The starting design is a 66-residue minibinder that lays two helices and the strands between them against a four helix bundle protein from Chitinophaga.

Target: MHLSLTYQLKILSYLRESLQQQYLRTEQDRKEFRNILLKTCVTLAYCSGMCQNTHVKGVLKKEMTAIFKIYQTTSTENDTYLLKQKGYILGSINASVTIVKTFEEVLEEVS

Starting binder: DEERERAWRYALDELREFSGSEVEMTLIPAGDDGYVRRVDVNGEIVEFILPKNPDNPDEFLRAVLQ

This is the structural model for those sequences.
Amino acid sequence: MHLSLTYQLKILSYLRESLQQQYLRTEQDRKEFRNILLKTCVTLAYCSGMCQNTHVKGVLKKEMTAIFKIYQTTSTENDTYLLKQKGYILGSINASVTIVKTFEEVLEEVS
Amino acid sequence: DEERERAWRYALDELREFSGSEVEMTLIPAGDDGYVRRVDVNGEIVEFILPKNPDNPDEFLRAVLQ
């Protein structure tokens, strides 16, 4: 099951890169921004379901919840506000990837 | 496989619980190309392309980058 996490980390990396390229210049950009955030939440939720360590699960749930709350604001908040959240979301993705990679590597070496 | 489906059901339950939203998650066969996992959150749809052979890096990148 830890090998399935490798696939999810690749999805997160793609989503992170897509998010870095978002500048919310058009309505289509705003739809893409919403799409990236929702995909990230689903991917993090799935990662949390695959992890056995309760601390890792807790961290992933925290990051997933924070990103989902920002996703909910995308229908009401202006572009300036959402672009300000971009750095925070990238940080959340990085923290999630780091904790998953740490525990996946440890478990693979032990088994 | 059962462990992957358990993880997806966990993800669905978590999304429903803290969002307060109607969340649907379906697995759509794509013939020999694998699966599409479709997630519907109050009418907003996102799709993940799940290739049959995820161990191939080039196939993985093509699927994710679509």

The binder's first helix runs along target V42 to G49 and reaches K61 to F68. Its strands cover target R34 to V42, and its second helix meets target Y7 to Y14. All structures here are computed, and every binding verdict is derived from them rather than measured. Each mutant is made from the best binder so far, the template.

## Mutant 1: E47→M/P51→K

Binder E47 grazes target K39, and binder P51 rests on target Y7. Is this pair expected to enhance or reduce affinity?

Prediction: Neither. The methionine still grazes K39, while the lysine only brushes target M1 and Y7. The proline's packing seems dispensable.

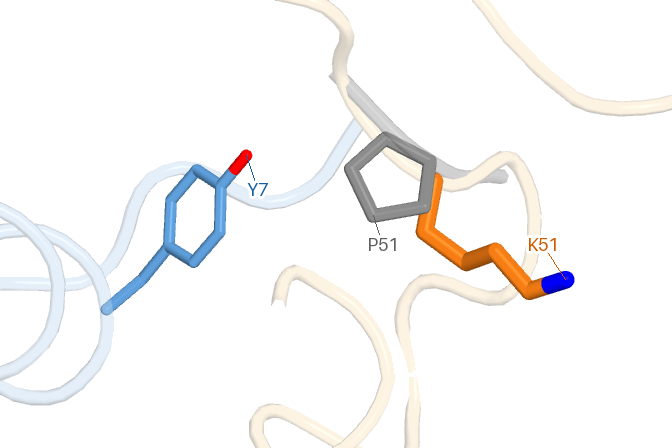
P51→K beside target Y7, with the old side chain gray, the new one orange and the target blue. The close-ups each come from a single predicted structure, whose polar contacts are dashed; the text follows the consensus of the predictions, so the two can differ.

## Mutant 2: R4→K/A7→Q

Binder R4 brushes target Y46, and binder A7 sits against target Y46 and G49. Does this mutant bind more tightly than the template in the model?

Prediction: No, binding is essentially unchanged. The glutamine lies on target Y46 and M50, and the lysine finds no lasting partner. Binder W8 loses its packing while binder E17 gains a salt bridge to target K61, so the changes may cancel.

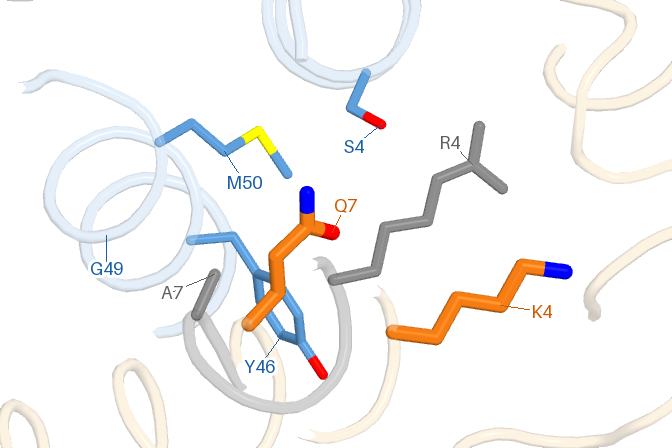
A7→Q and R4→K near target Y46, G49 and M50.

## Mutant 3: I45→N/F48→Y

Binder I45 skims target N35, while binder F48 nestles among target I11, K39 and V42. Would you class the predicted effect as enhancing, reducing or neutral?

Prediction: Affinity-reducing. The tyrosine hydrogen-bonds to target T43 and the K39 backbone but leaves I11; the asparagine stays peripheral. The new bonds may not repay the lost hydrophobic packing, though either mutation could be responsible.

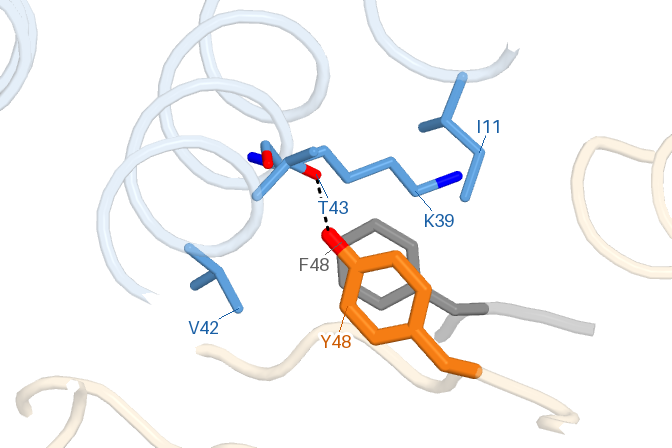
F48→Y among target I11, K39, V42 and T43.

## Mutant 4: V39→K/F48→Q

Binder V39 and F48 both press on target V42. Is predicted binding improved or set back?

Prediction: A large regression, with no reliable binding pose. Polar side chains probably cannot replace the hydrophobic cover over that valine.

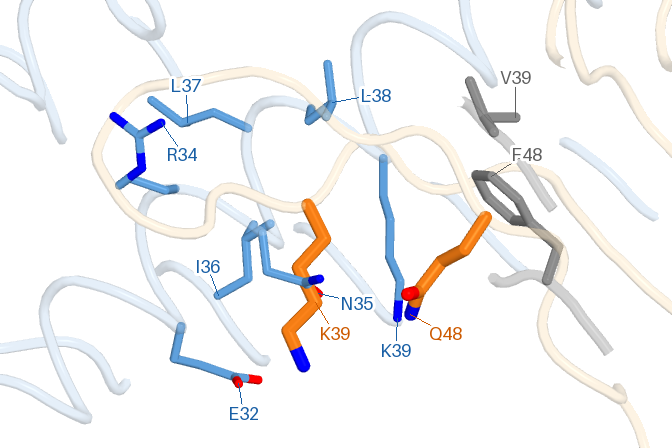
F48→Q and V39→K, laid onto the template's pose, with target N35, L38 and K39.

## Mutant 5: F18→Y/F60→Y

Binder F18 covers target M64, T65 and F68; binder F60 touches target Y7, K10 and I11. Should we expect affinity to rise or fall?

Prediction: Neither. Binder Y18 keeps its partners and adds target K61. Binder Y60 disengages, but binder L61 and L65 pick up target K10 and I11, perhaps compensating.

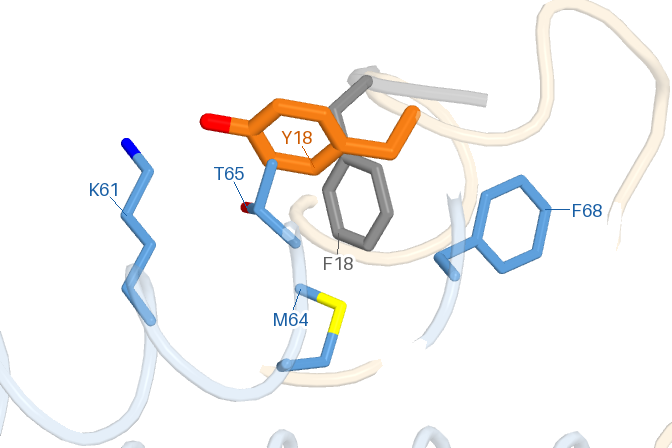
F18→Y against target K61, M64, T65 and F68.

## Mutant 6: R4→F/Y10→F

Binder R4 hardly reaches target Y46, and binder Y10 lies over target S48 and G49. Is the mutant modelled to bind more tightly?

Prediction: No, it binds about as well. Binder F4 now leans on Y46 without evident benefit. Binder F10 keeps the tyrosine's contacts, suggesting that the hydroxyl matters little.

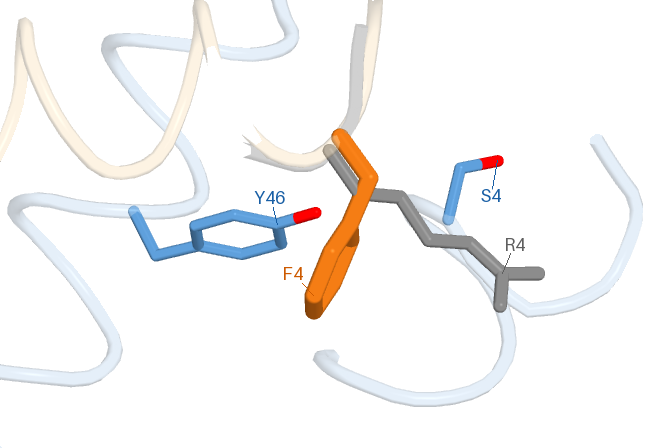
R4→F near target S4 and Y46.

## Mutant 7: E14→Y/P54→M

Binder E14 touches target M64 and forms a salt bridge with target K61; binder P54 meets target Y7. Which category is expected: enhancing, reducing or neutral?

Prediction: Affinity-neutral. The tyrosine retains the packing and hydrogen-bonds to target T65, while the methionine spans target L3 and Y7. The salt bridge appears replaceable.

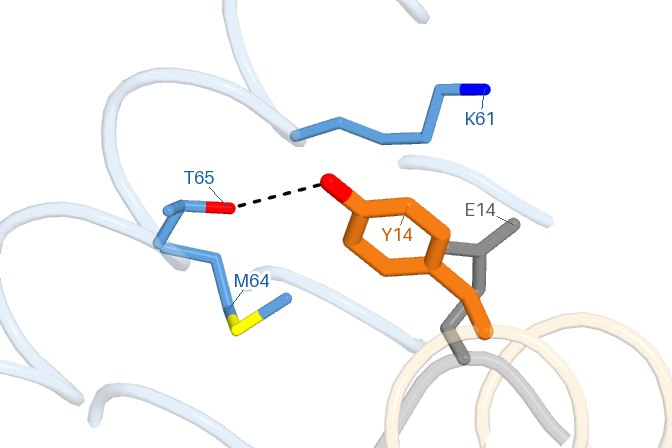
E14→Y beside target K61, M64 and T65.

## Mutant 8: R4→S/Y10→N

Smaller polar residues replace binder R4, at the fringe of target Y46, and binder Y10, on target S48 and G49. Is the computed result an improvement or a regression?

Prediction: Neither; it performs on par. Both new residues make only glancing contact, and binder E14 loses its salt bridge. This edge of the interface seems to contribute little.

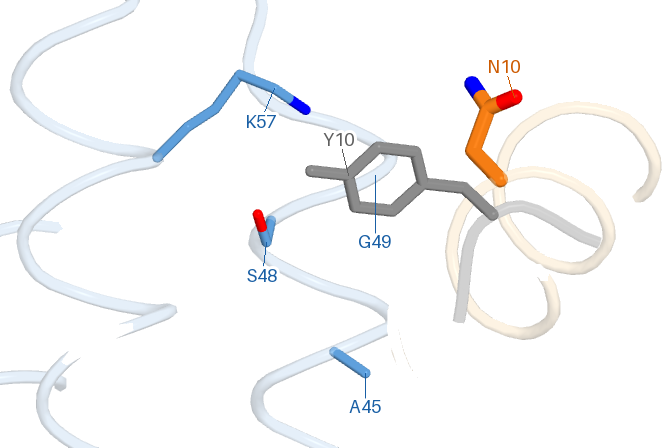
Y10→N near target A45, S48, G49 and K57.

## Mutant 9: V39→N/L50→K

Binder V39 contacts target V42, and binder L50 contacts target Y7. Is the pair expected to strengthen or weaken binding?

Prediction: To weaken it greatly; no dependable pose emerges. As in mutant 4, binder position 39 turns polar, which makes it a suspect, although neither mutant changes it alone.

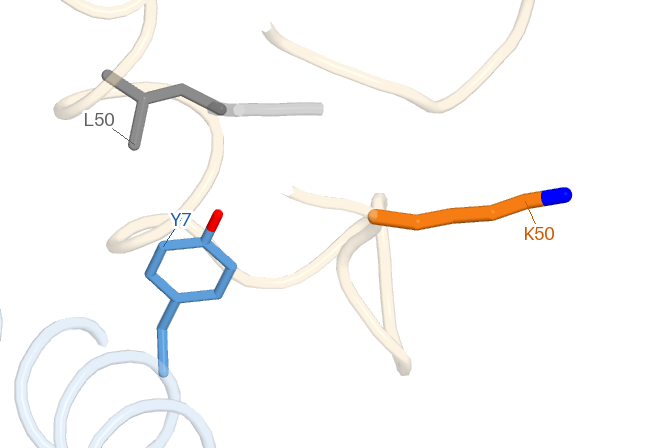
L50→K, laid onto the template's pose, beside target Y7.

## Mutant 10: A7→E/E44→V

Binder A7 abuts target Y46 and G49. Binder E44 forms a salt bridge with target R34, hydrogen-bonds to target Y71 and touches target L38. Is tighter binding predicted?

Prediction: No; binding is far weaker, and the pose is uncertain. Valine cannot make the glutamate's polar bonds, and a charge beside target G49 may also be costly.

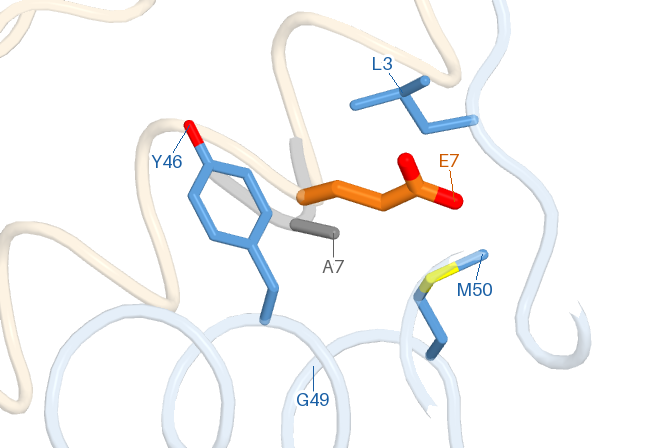
A7→E near target Y46, G49 and M50.

## Mutant 11: R4→Q/L61→A

Binder R4 grazes target Y46, and binder L61 has no consistent target contact. How would you categorise the expected change in affinity?

Prediction: Affinity-enhancing, so this becomes the template. The glutamine still only grazes Y46, but the alanine fits against target K10, I11 and Y14, and binder P57 and L65 gain packing nearby. A smaller side chain plausibly lets the second helix settle closer, though the mutations are not separated.

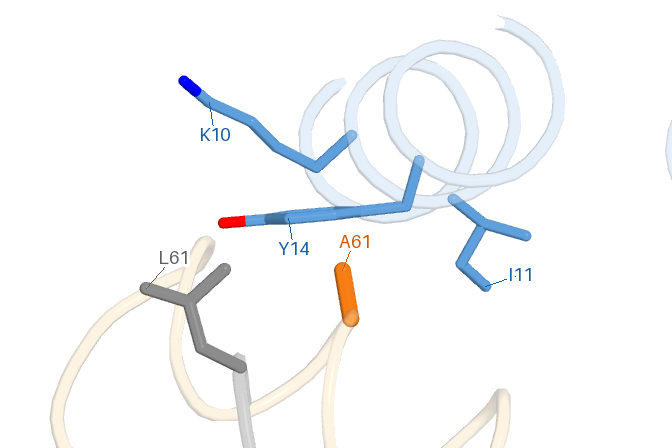
L61→A by target K10, I11 and Y14, with the old binder laid onto the new pose.

## Mutant 12: E47→P/P54→G

Binder E47 lies at the edge of target K39, and binder P54 rests on target Y7. Does modelled binding improve or regress?

Prediction: It regresses sharply. The glycine scarcely meets Y7, though neighbouring residues engage it, so contacts explain little. Both positions tolerated methionine, which hints at backbone effects: proline disrupts strands, and glycine loosens loops.

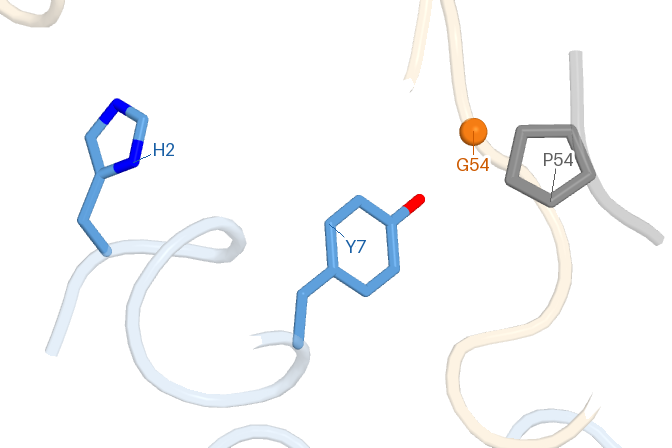
P54→G near target H2 and Y7.

## Mutant 13: F18→M/F60→W

In the current template, binder F18 touches target K61, M64 and T65, and binder F60 touches target Y7 and I11. Is higher or lower affinity expected?

Prediction: Higher, and both mutations are carried forward. The methionine lies across target M64, T65 and F68, while the tryptophan keeps its predecessor's partners. A flexible chain may fit the first patch better, or a broader ring the second.

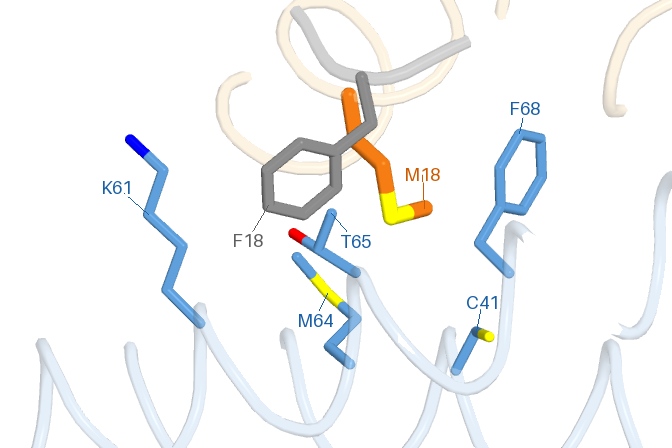
F18→M among target K61, M64, T65 and F68.

## Mutant 14: D58→N/L65→A

Binder D58 forms a salt bridge with target K10. Binder L65 packs against target I11, Y14 and L15, and its backbone hydrogen-bonds to target K39. Does the model favor this mutant over the template?

Prediction: No; binding is weaker. Neither replacement holds on to the target, and binder A61 slips off K10 and I11. Losing both charge and hydrophobic bulk probably loosens the second helix.

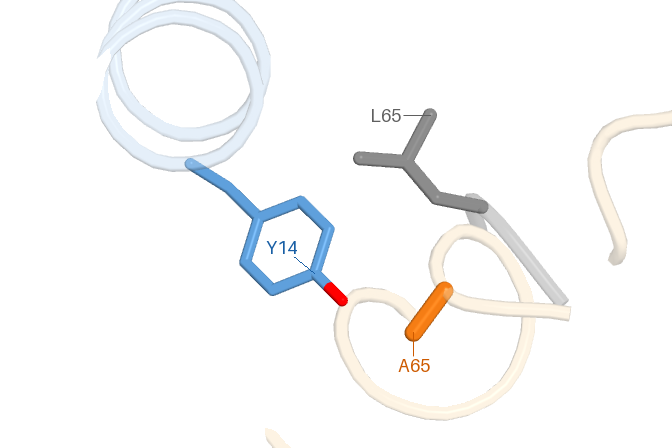
L65→A beside target Y14, with the old binder laid onto the new pose.

## Mutant 15: V41→A/W60→M

Binder V41 reaches target L38 and F68, and binder W60 covers target Y7 and I11. Is the predicted effect enhancing, reducing or neutral?

Prediction: Strongly affinity-reducing. The alanine keeps only L38, which binder E44 no longer touches. The methionine retains the tryptophan's partners and adds target K10, so thinner packing around L38 is a plausible, though unisolated, cause.

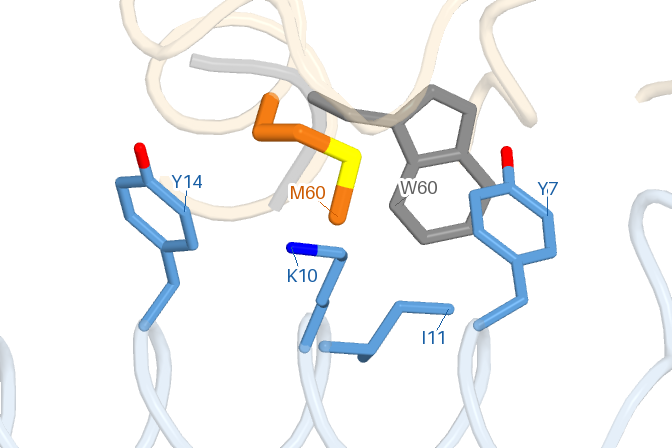
W60→M by target Y7, K10, I11 and Y14, with the old binder laid onto the new pose.

## Mutant 16: V41→D/D58→E

Binder V41 sits on target L38 and F68, while binder D58 pairs with target K10. Do you expect an improvement or a regression in binding?

Prediction: A large regression, with no trustworthy pose. Glutamate preserves the charge at binder position 58, so the likelier problem is an aspartate forced against a hydrophobic patch.

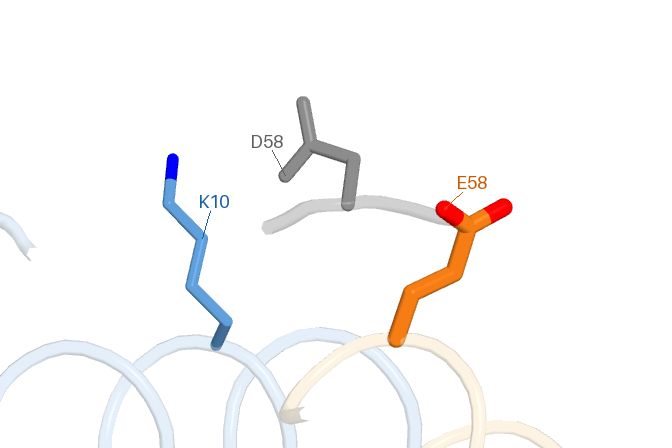
D58→E, laid onto the template's pose, beside target K10.

## Mutant 17: D55→P/P57→A

Binder D55 brushes target V110, and binder P57 touches target Y7. Is affinity expected to be enhanced or reduced?

Prediction: Neither. The alanine meets target Y7 and K10 and makes a backbone hydrogen bond to target E109, which the new proline grazes. The start of the second helix seems accommodating.

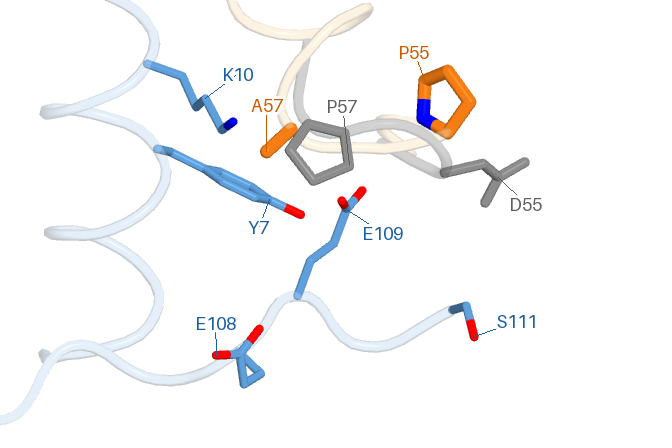
P57→A and D55→P near target Y7, K10 and E109.

## Mutant 18: L50→E/V64→T

Binder L50 now rests on target M1, and binder V64 on target I11. Is the mutant predicted to bind more tightly?

Prediction: Yes, and it becomes the template. The glutamate has no stable partner, while the threonine's backbone hydrogen-bonds to target K39. Binder I49 and W60 gain backbone hydrogen bonds to target Y7, and binder P51 packs against it. The benefit may come from this reseating, and neither mutation can be credited alone.

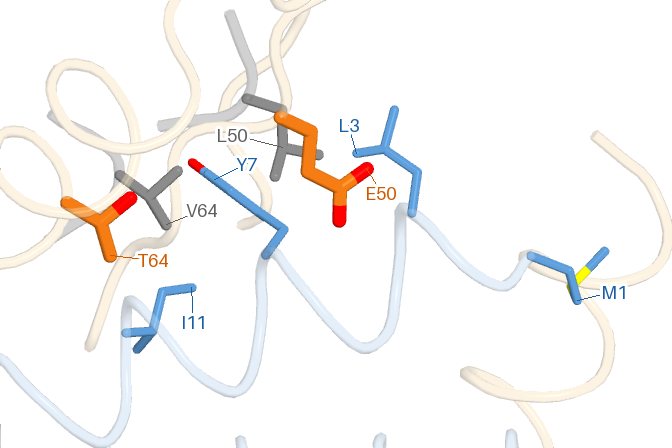
V64→T and L50→E near target M1, Y7 and I11.

## Mutant 19: V46→F/T64→V

Binder V46 fits against target L38 and K39, and the backbone of binder T64 bonds to that lysine. Which category does the modelled affinity change fall into?

Prediction: Strongly affinity-reducing. The phenylalanine meets target N35 and L38, and the valine returns to target I11. Binder E44 loses packing on target L38 and Y71, and binder I49 loses its bond to target Y7. Earlier templates accommodated the valine, so the bulky ring may be displacing the strand.

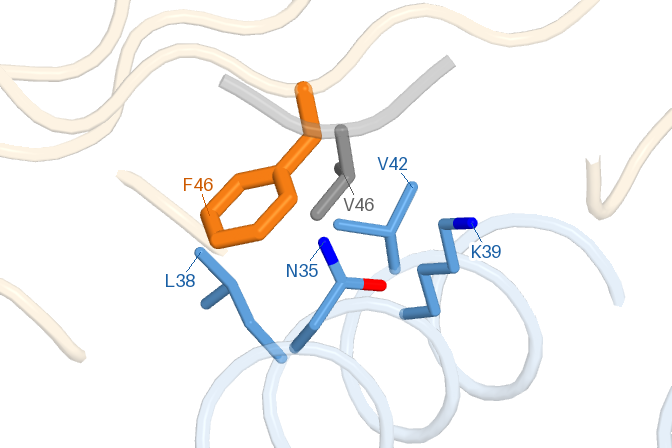
V46→F among target N35, L38, K39 and V42.

## What this target wants

The best design is mutant 18, carrying R4→Q/F18→M/L50→E/F60→W/L61→A/V64→T. It is predicted to bind far better than the starting design, with a confidently modelled interface.

Final binder: DEEQERAWRYALDELREMSGSEVEMTLIPAGDDGYVRRVDVNGEIVEFIEPKNPDNPDEWARATLQ

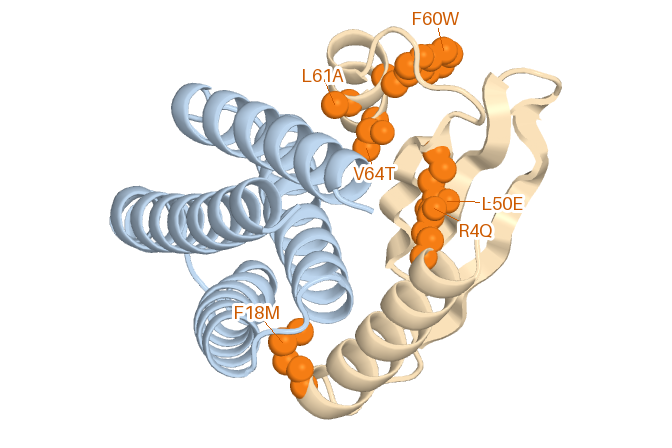
The final complex, with the target pale blue, the binder pale orange and the changed side chains as orange spheres.

Because the mutations come in pairs, individual preferences are inferences. The predictions favor a hydrophobic strand surface over target L38, K39 and V42: valines at binder 39, 41 and 46, and phenylalanine at 48. Beside it, they favor keeping binder E44 for target R34 and Y71.

Against target Y7 to L15, they favor a closely seated second helix, with small A61, large W60, hydrophobic L65 and acidic D58 facing target K10, plus the E50/T64 pair. On the first helix, binder M18 suits the patch around target M64 and F68, while binder positions 4, 10 and 14 accept varied side chains.

The predictions disfavor polar residues at binder 39, 41 and 48, shrinking 41 or 65, and enlarging 46. They also warn against proline at binder 47 with glycine at 54, and against a charge at binder 7 combined with the loss of E44.